# Mutating a minibinder against a Monosporascus dienelactone hydrolase domain-containing protein

Target sequence: MHNLTTKGTLRDMLWKLYYALRAVPGFALFGFFNRFGAAWPRVHSYFAALRSAPESSRLPVGVVGFCWGGLYAVKLAADGKGGRGLVDAAFTAHPQPLTLPEDVAGVVKPTAVAIGSRDWAIGLGGIETIKKAFVKRGGEGVQCELVLYEGAGHGFAVRYDPGNDKLAEQAEAAENQAAAWFDRWFAAAQP

Starting minibinder, 64 residues: DDDGELFVLVPLGPREYRVTYFDGDEAIVVDLTFRELRELLRNRRSPAAIASLSKRVRRFPLDD

Structure prediction before any mutation:
């Protein structure tokens, strides 16, 4: 009976299997969704505390999400808690992953999106779906904005080659889009 | 490491924000312009950026 050897060998085999599964693209997406599920309640509670605490309840609150942070940003913008919601405005650049149209169709707060035309995570079909959802939100009184950055890929707002003048200009333009968005909607928010 | 991040913004003035982001069980709070925020995300592994930022941040535990 070799009980100790069996335990150590099984543990090593389970680690080898875990690392092999991580090489599969579907497993990488699985790992991302598990992190979101674990972190979401804590993120949600932080925003709820900002809205409820006497020292912060009157302050404008915005959210900015990049890449996977974009999913958090649109979900926060869709939360109308207490009528006022959890945020006053949201901005996201190259968000992923999104389930479209569901993740953007429910936003109840001003939401701006920056996407590159070569972003593999969204694609042209996804961009058109977001545009349609945002037109509908606008007709229902929720101002939304999508700006398409021609030739830009995934990550363009934060990861760019500064020696490439066009990519540097587009990253700066996305920064300006976000700043203008928050300047507008923070001014509109009470007090 | 990913390009992804999430930031909470509370305005201090035009293009100036009290920024919160999350690192494990901590909230990290720092006052930044939006340009500084973008540079933080782009250059977060730079020794110079880390050193400069470390003097400006406040850390708060996130208790359950």
């Amino acid at each position: 009976m070799h009980n100790l050897t069996t335990k150590g060998t099984l543990r090593d085999m389970l680690w080898k299997l875990y690392y092999a599964l991580r090489a599969v693209p579907g497993f990488a997406l699985f790992g991302f969704f598990n992190r979101f599920g674990a972190a979401w309640p804590r993120v949600h509670s932080y925003f709820a505390a900002l809205r409820s605490a006497p020292e912060s309840s009157r302050l404008p609150v915005g959210v900015v999400g990049f890449c996977w942070g974009g999913l958090y940003a649109v979900k926060l913008a869709a939360d109308g808690k207490g009528g006022r919601g959890l945020v006053d405005a949201a901005f996201t650049a190259h968000p992923q992953p999104l389930t479209l149209p569901e993740d953007v169709a429910g936003v109840v707060k001003p939401t701006a999106v920056a996407i590159g035309s070569r972003d593999w995570a969204i694609g042209l079909g996804g961009i058109e779906t977001i545009k349609k959802a945002f037109v509908k939100r606008g007709g229902e009184g929720v101002q939304c904005e999508l700006v398409l950055y021609e030739g830009a890929g995934h990550g363009f707002a934060v990861r760019y080659d500064p020696g490439n003048d066009k990519l540097a200009e587009q990253a700066e333009a996305a920064e300006n889009q976000a700043a203008a968005w928050f300047d507008r909607w923070f001014a509109a928010a009470q007090p | 490491d990913d390009d992804g991040e999430l930031f909470v913004l509370v305005p201090l003035g035009p293009r100036e924000y009290r920024v919160t982001y999350f690192d494990g069980d901590e909230a990290i709070v720092v006052d930044l312009t939006f340009r500084e925020l973008r540079e933080l995300l782009r250059n977060r592994r730079s020794p110079a950026a880390i050193a400069s930022l470390s003097k400006r941040v406040r850390r708060f535990p996130l208790d359950d």

The site centred on a target strand, V61 to F66, which paired backbone to backbone with the binder's first strand. Target helices flanked it, presenting V43, Y46, F47 and Y72 on one side and F182 and F186 on the other. The binder's first helix lay against the target's acidic E172 and E175.

All structures and changes in binding described here were predicted, not measured.

## F7A/V8A/L9I/P11H

With F7A/V8A/L9I/P11H, predicted binding stayed about level with the starting design. In the first strand, the alanines gave up packing on target F66 and Y46, while H11 added hydrogen bonds to target Q190 and the backbone of P60. Gains and losses may have cancelled.

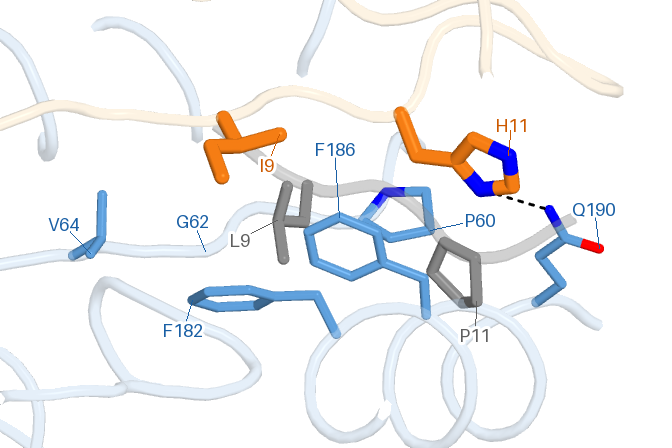
L9I and P11H near target P60, F182, F186 and Q190, with old side chains gray, new ones orange and target residues blue. In every panel, a dashed line is a polar contact in that particular model; the text goes by what most predictions agree on, which may be fewer bonds.

## P11Q/D63P

The P11Q/D63P variant and the starting design were predicted to bind about equally. Unlike proline, glutamine has a backbone NH to donate, and Q11 paired with target P60 while also bonding to Q190. In the binder's tail, P63 only grazed target R42. The new bonds brought no net benefit, perhaps because binder R15 lost contacts as the pose shifted.

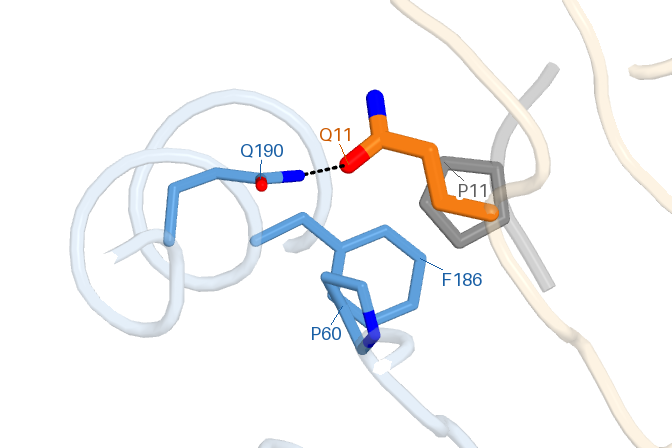
P11Q beside target P60, F186 and Q190.

## L9Y/R38F

Checked in silico, L9Y/R38F looked like a large downgrade. Binder L9 had packed on target F182 and F186, and the bulkier tyrosine lost both. In the helix, F38 could not replace arginine's salt bridge to target E175. Either loss could have been responsible.

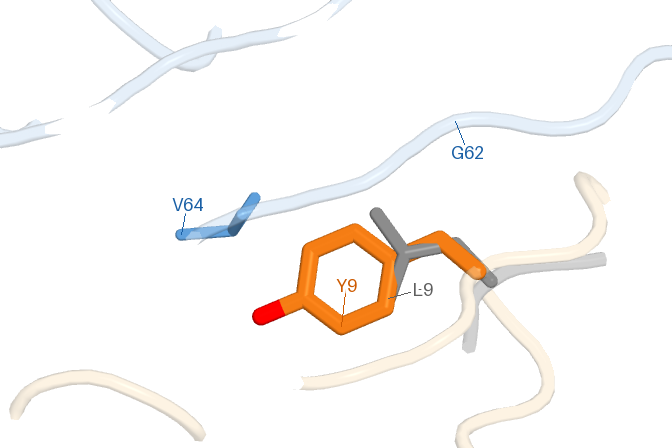
L9Y near target G62 and V64, with the old binder overlaid on the new pose.

## D3E/V8A/P11R/L62P

The modelled interaction between the target and the D3E/V8A/P11R/L62P variant was essentially unaffected. Loop residue E3 lost the salt bridge to target R159, A8 lost target Y46, and P62 made no lasting contact. R11 gained the backbone bond to target P60, possibly compensating.

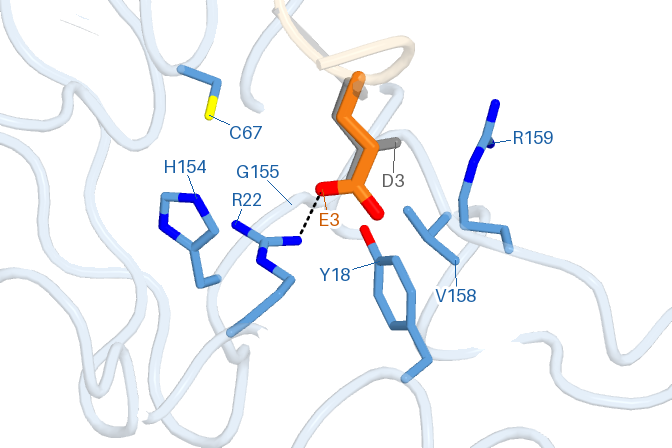
D3E near target C67, V158 and R159.

## F7G/D64E

Introduced into the starting design, F7G/D64E produced a large loss in predicted binding. G7 kept its backbone bond to target V64 but lost packing on F66, while the tail's E64 merely brushed target S45. An earlier candidate had tolerated losing that packing through F7A, so glycine's flexibility may also have weakened the strand.

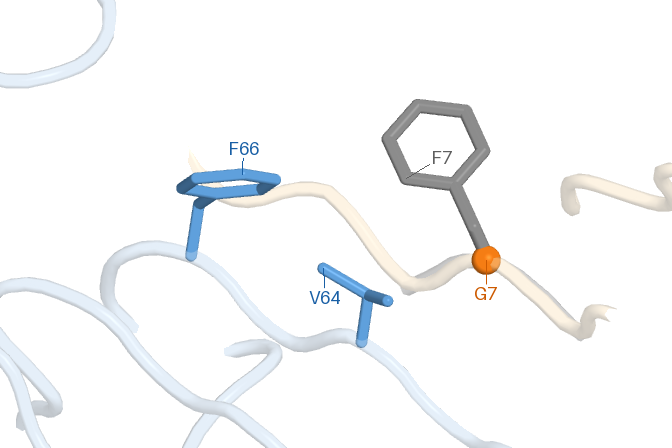
F7G beside target V64 and F66.

## L9I/T20A/V30A

With L9I/T20A/V30A, predicted binding deteriorated sharply relative to the start. I9 still packed on target F182 and F186, and binder position 30 lay outside the interface. In the second strand, A20 lacked the hydroxyl that had bonded to target Y46, a plausible but unisolated cause.

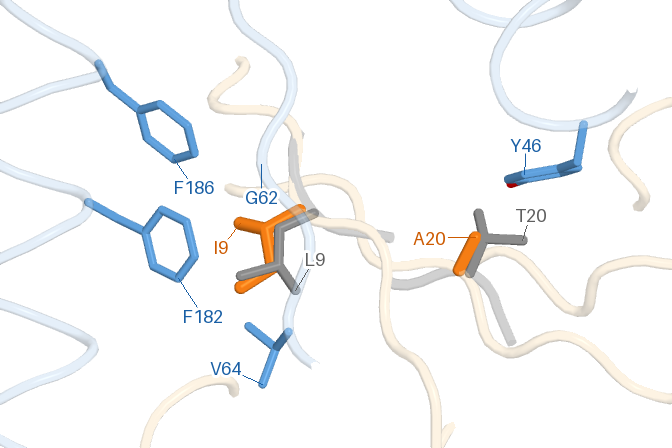
L9I and T20A with target Y46, V64, F182 and F186.

## E5G/P11Q/F34Y/D63P

Against the starting design, the E5G/P11Q/F34Y/D63P variant was predicted to bind tighter, and it became the best design so far. In the helix, Y34 traded packing on target V64, E175 and A178 for a hydrogen bond to D183, a natural partner for a hydroxyl. G5 kept the backbone bond to target F66, and Q11 again engaged target P60 and Q190. Since P11Q/D63P alone had been neutral, the gain probably required F34Y, E5G or both.

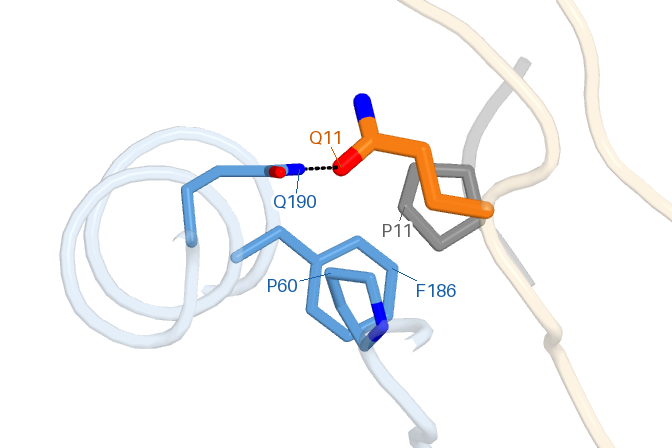
P11Q with target P60, F186 and Q190.

## R44G/D64Q

In silico, R44G/D64Q looked like a wash against the best design so far. Binder loop position 44 had no stable target contact before or after, and position 64 only skimmed target R42, so little seemed to be at stake.

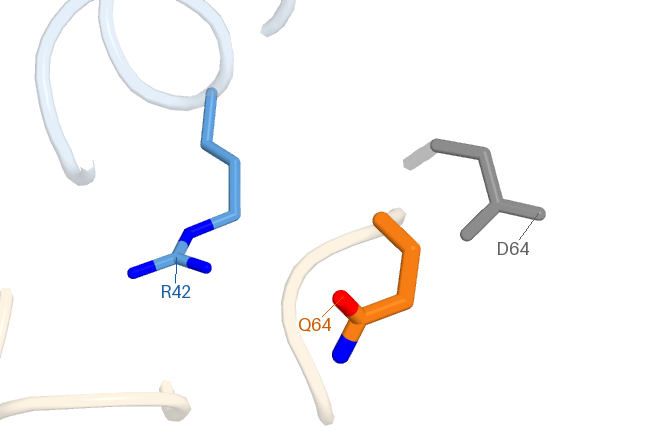
D64Q near target R42.

## L41Q/R44E

The predicted interaction with the target suffered under L41Q/R44E. Binder L41 had packed from the helix onto target V64. In a shifted pose, Q41 instead met target D12 and K16, and E44 formed a salt bridge with that lysine. These polar contacts apparently did not repay the lost hydrophobic packing.

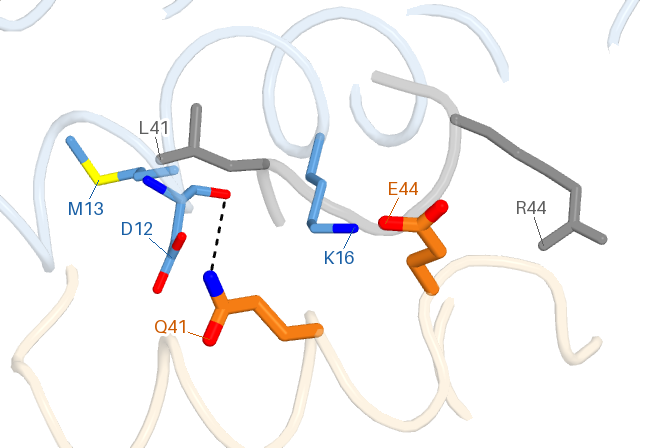
L41Q and R44E near target D12 and K16, with the old binder overlaid on the new pose.

## G4H/Y34L

Introduced into the best design so far, G4H/Y34L produced a steep loss in computed binding. Loop residue H4 gained packing on target W68, but L34 lost the bond to target D183 and found no other partner. This suggested that the tyrosine mattered, although replacing a flexible glycine could also have hurt.

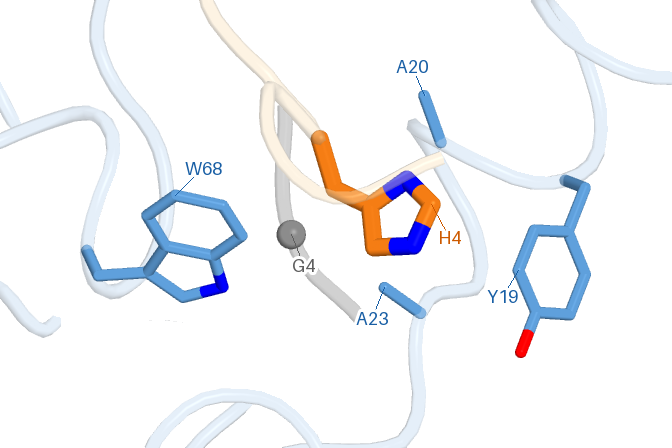
G4H near target Y19 and W68, with the old binder overlaid on the new pose.

## F7Q/D25E/L41Y

With F7Q/D25E/L41Y, predicted binding deteriorated relative to the best design so far. Q7 lost packing on target F66, loop residue E25 lost the salt bridge to target R42, and Y41 lay against target K16 instead of V64. The pose shifted and binder Y34 lost its hydrogen bond too, leaving no single mutation to blame.

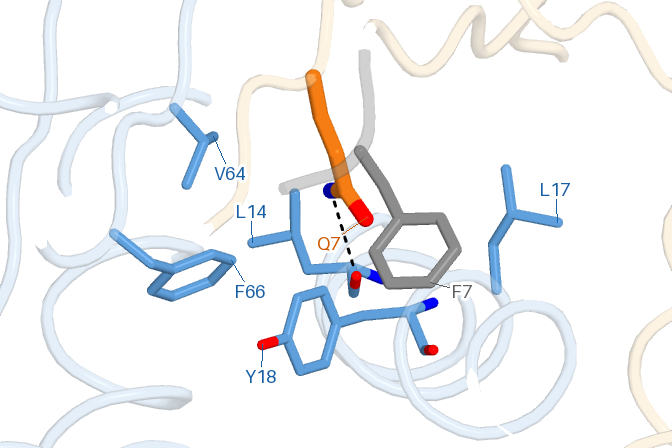
F7Q near target V64 and F66, with the old binder overlaid on the new pose.

## L6D/T20V

Versus the best design so far, the L6D/T20V variant was predicted to bind far more weakly, and it could not be placed reliably on the target. Binder L6 had sat among target V43, W68 and Y72, where burying a charge would probably be costly. Valine also removed the hydroxyl through which binder T20 had bonded to target Y46.

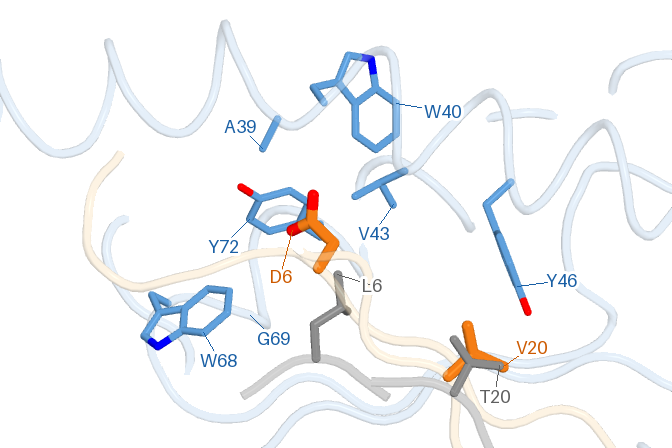
L6D and T20V superimposed on the earlier design's pose, near target V43, Y46, W68 and Y72.

## V8A/L9I/R44G

Checked computationally, V8A/L9I/R44G looked like an upgrade and was carried forward. A8 retained target F47 but lost Y46, I9 retained target V64, F182 and F186, and G44 just brushed target F66. Binder L6, F7 and L41 gained packing, perhaps reflecting a closer fit. Each mutation had already appeared in a neutral candidate, so the benefit seemed to depend on context.

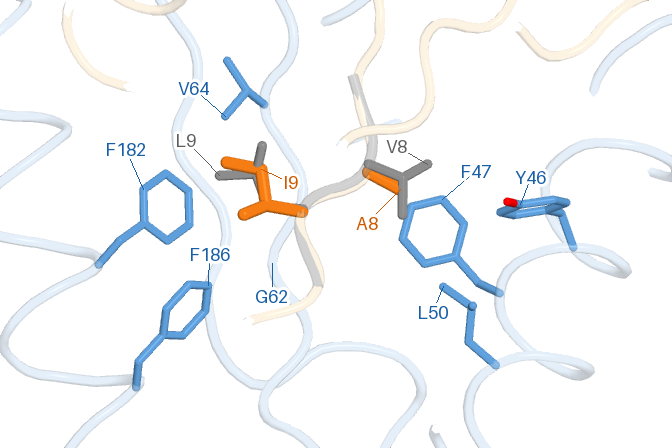
L9I and V8A among target Y46, F47, V64, F182 and F186.

## D3E/F7Y/L41S/L62R

The modelled interaction suffered when D3E/F7Y/L41S/L62R was added to that design. Small, polar S41 touched target E175 in place of leucine's V64, A178 and A179. Y7 also lost target V64, and the tail's R62 lost target Y46. Thinner hydrophobic packing probably outweighed E3's new contacts with target H154 and G155.

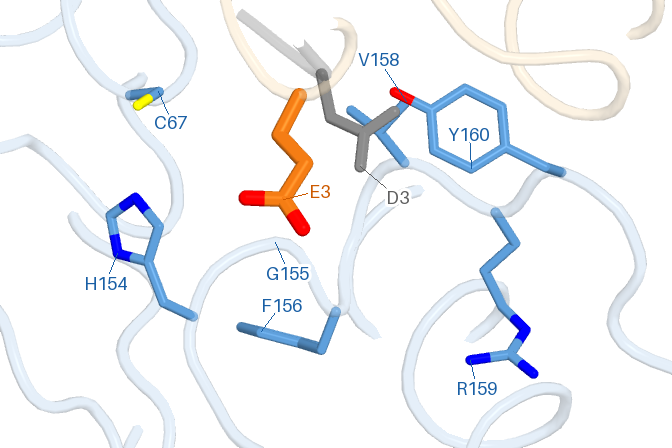
D3E near target H154, G155 and R159.

## D3E/T20S/R45V

Introduced into the best design so far, D3E/T20S/R45V produced no net change in predicted binding. E3 packed on target G155 and R159, while loop residue V45 lost arginine's bond to the backbone of target V158. S20 preserved the hydrogen bond to target Y46, consistent with the hydroxyl being threonine's useful feature.

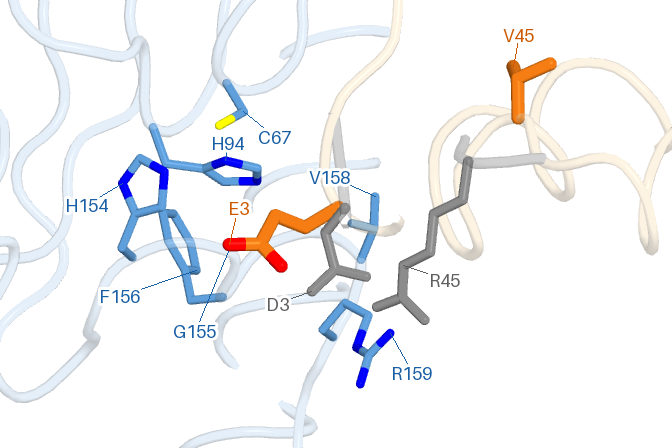
D3E and R45V near target G155, V158 and R159.

## L6N/I9L/L40P

With L6N/I9L/L40P, computed binding fell below that of the best design so far. N6 bonded to the target backbone at V64 and G69 but lost packing on V43 and W68, whereas L9 kept isoleucine's contacts. P40 scarcely met the target, though proline may have distorted the binder's helix. Either that or the polar residue at position 6 could explain the decline.

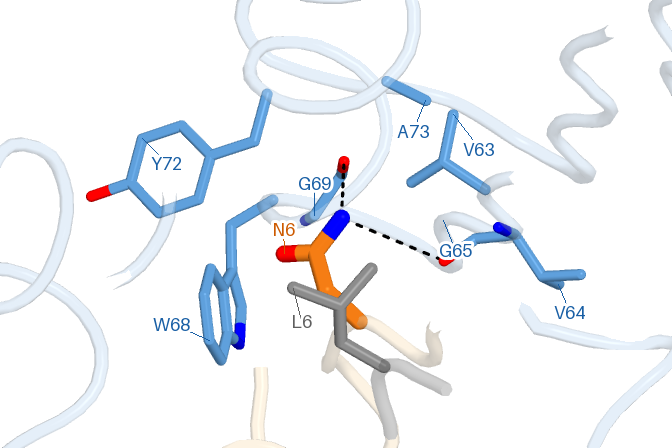
L6N near target V64, W68, G69 and Y72, with the old binder overlaid on the new pose.

## D3P/R38A

Set against the best design so far, the D3P/R38A variant was expected to bind more weakly. P3 gained packing on target C67, G155 and R159, but A38 lost the salt bridge to target E175 and the hydrogen bond to N176. As with L9Y/R38F, removing a positive charge from beside this acidic surface was a likely contributor.

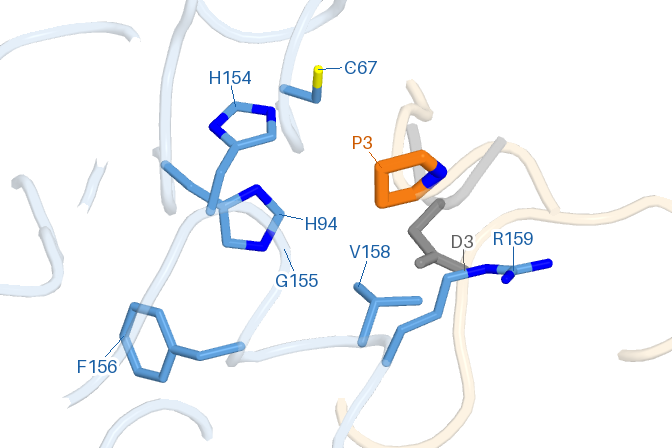
D3P near target C67, G155 and R159.

## V30A/R45A

In silico, V30A/R45A looked like an upgrade and was kept. Binder position 30, in the third strand, had no persistent target contact either way, and A45 gave up the bond to the backbone of target V158. The contacts did not explain the gain.

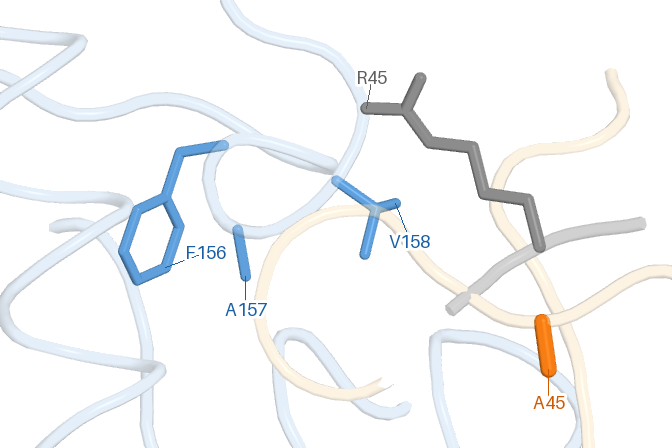
R45A near target F156, A157 and V158.

## The resulting design

The best design overall carried E5G/V8A/L9I/P11Q/V30A/F34Y/R44G/R45A/D63P. It was predicted to bind far better than the start, with a confidently modelled interface.

Final sequence: DDDGGLFAIVQLGPREYRVTYFDGDEAIVADLTYRELRELLRNGASPAAIASLSKRVRRFPLPD

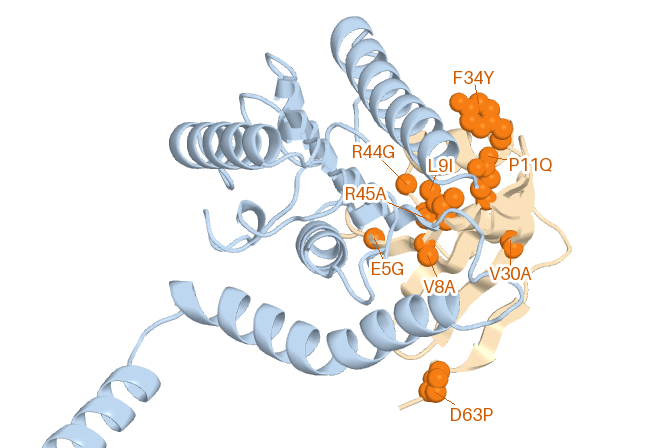
The final complex, with the target pale blue, the binder pale orange and side chains that differ from the start as orange spheres.

## What the predictions favored

The predictions favored a binder strand paired with target P60, G62, V64 and F66 and lined with hydrophobic side chains: L6 against target V43, W68 and Y72, F7 against target V64 and F66, and isoleucine or leucine at 9 against target F182 and F186. Alanine sufficed at binder position 8, and position 11 accepted several residues.

Around that strand, they favored a hydroxyl at binder position 20 for target Y46, tyrosine at 34 for target D183, arginine at 38 for target E175, and leucine at 41 for target V64, A178 and A179.

They disfavored candidates with polar residues at binder positions 6 or 41, glycine at 7, tyrosine at 9, proline at 40, or loss of the polar contacts from 20, 34 or 38. Because mutations always came in groups, each of these preferences remained an inference.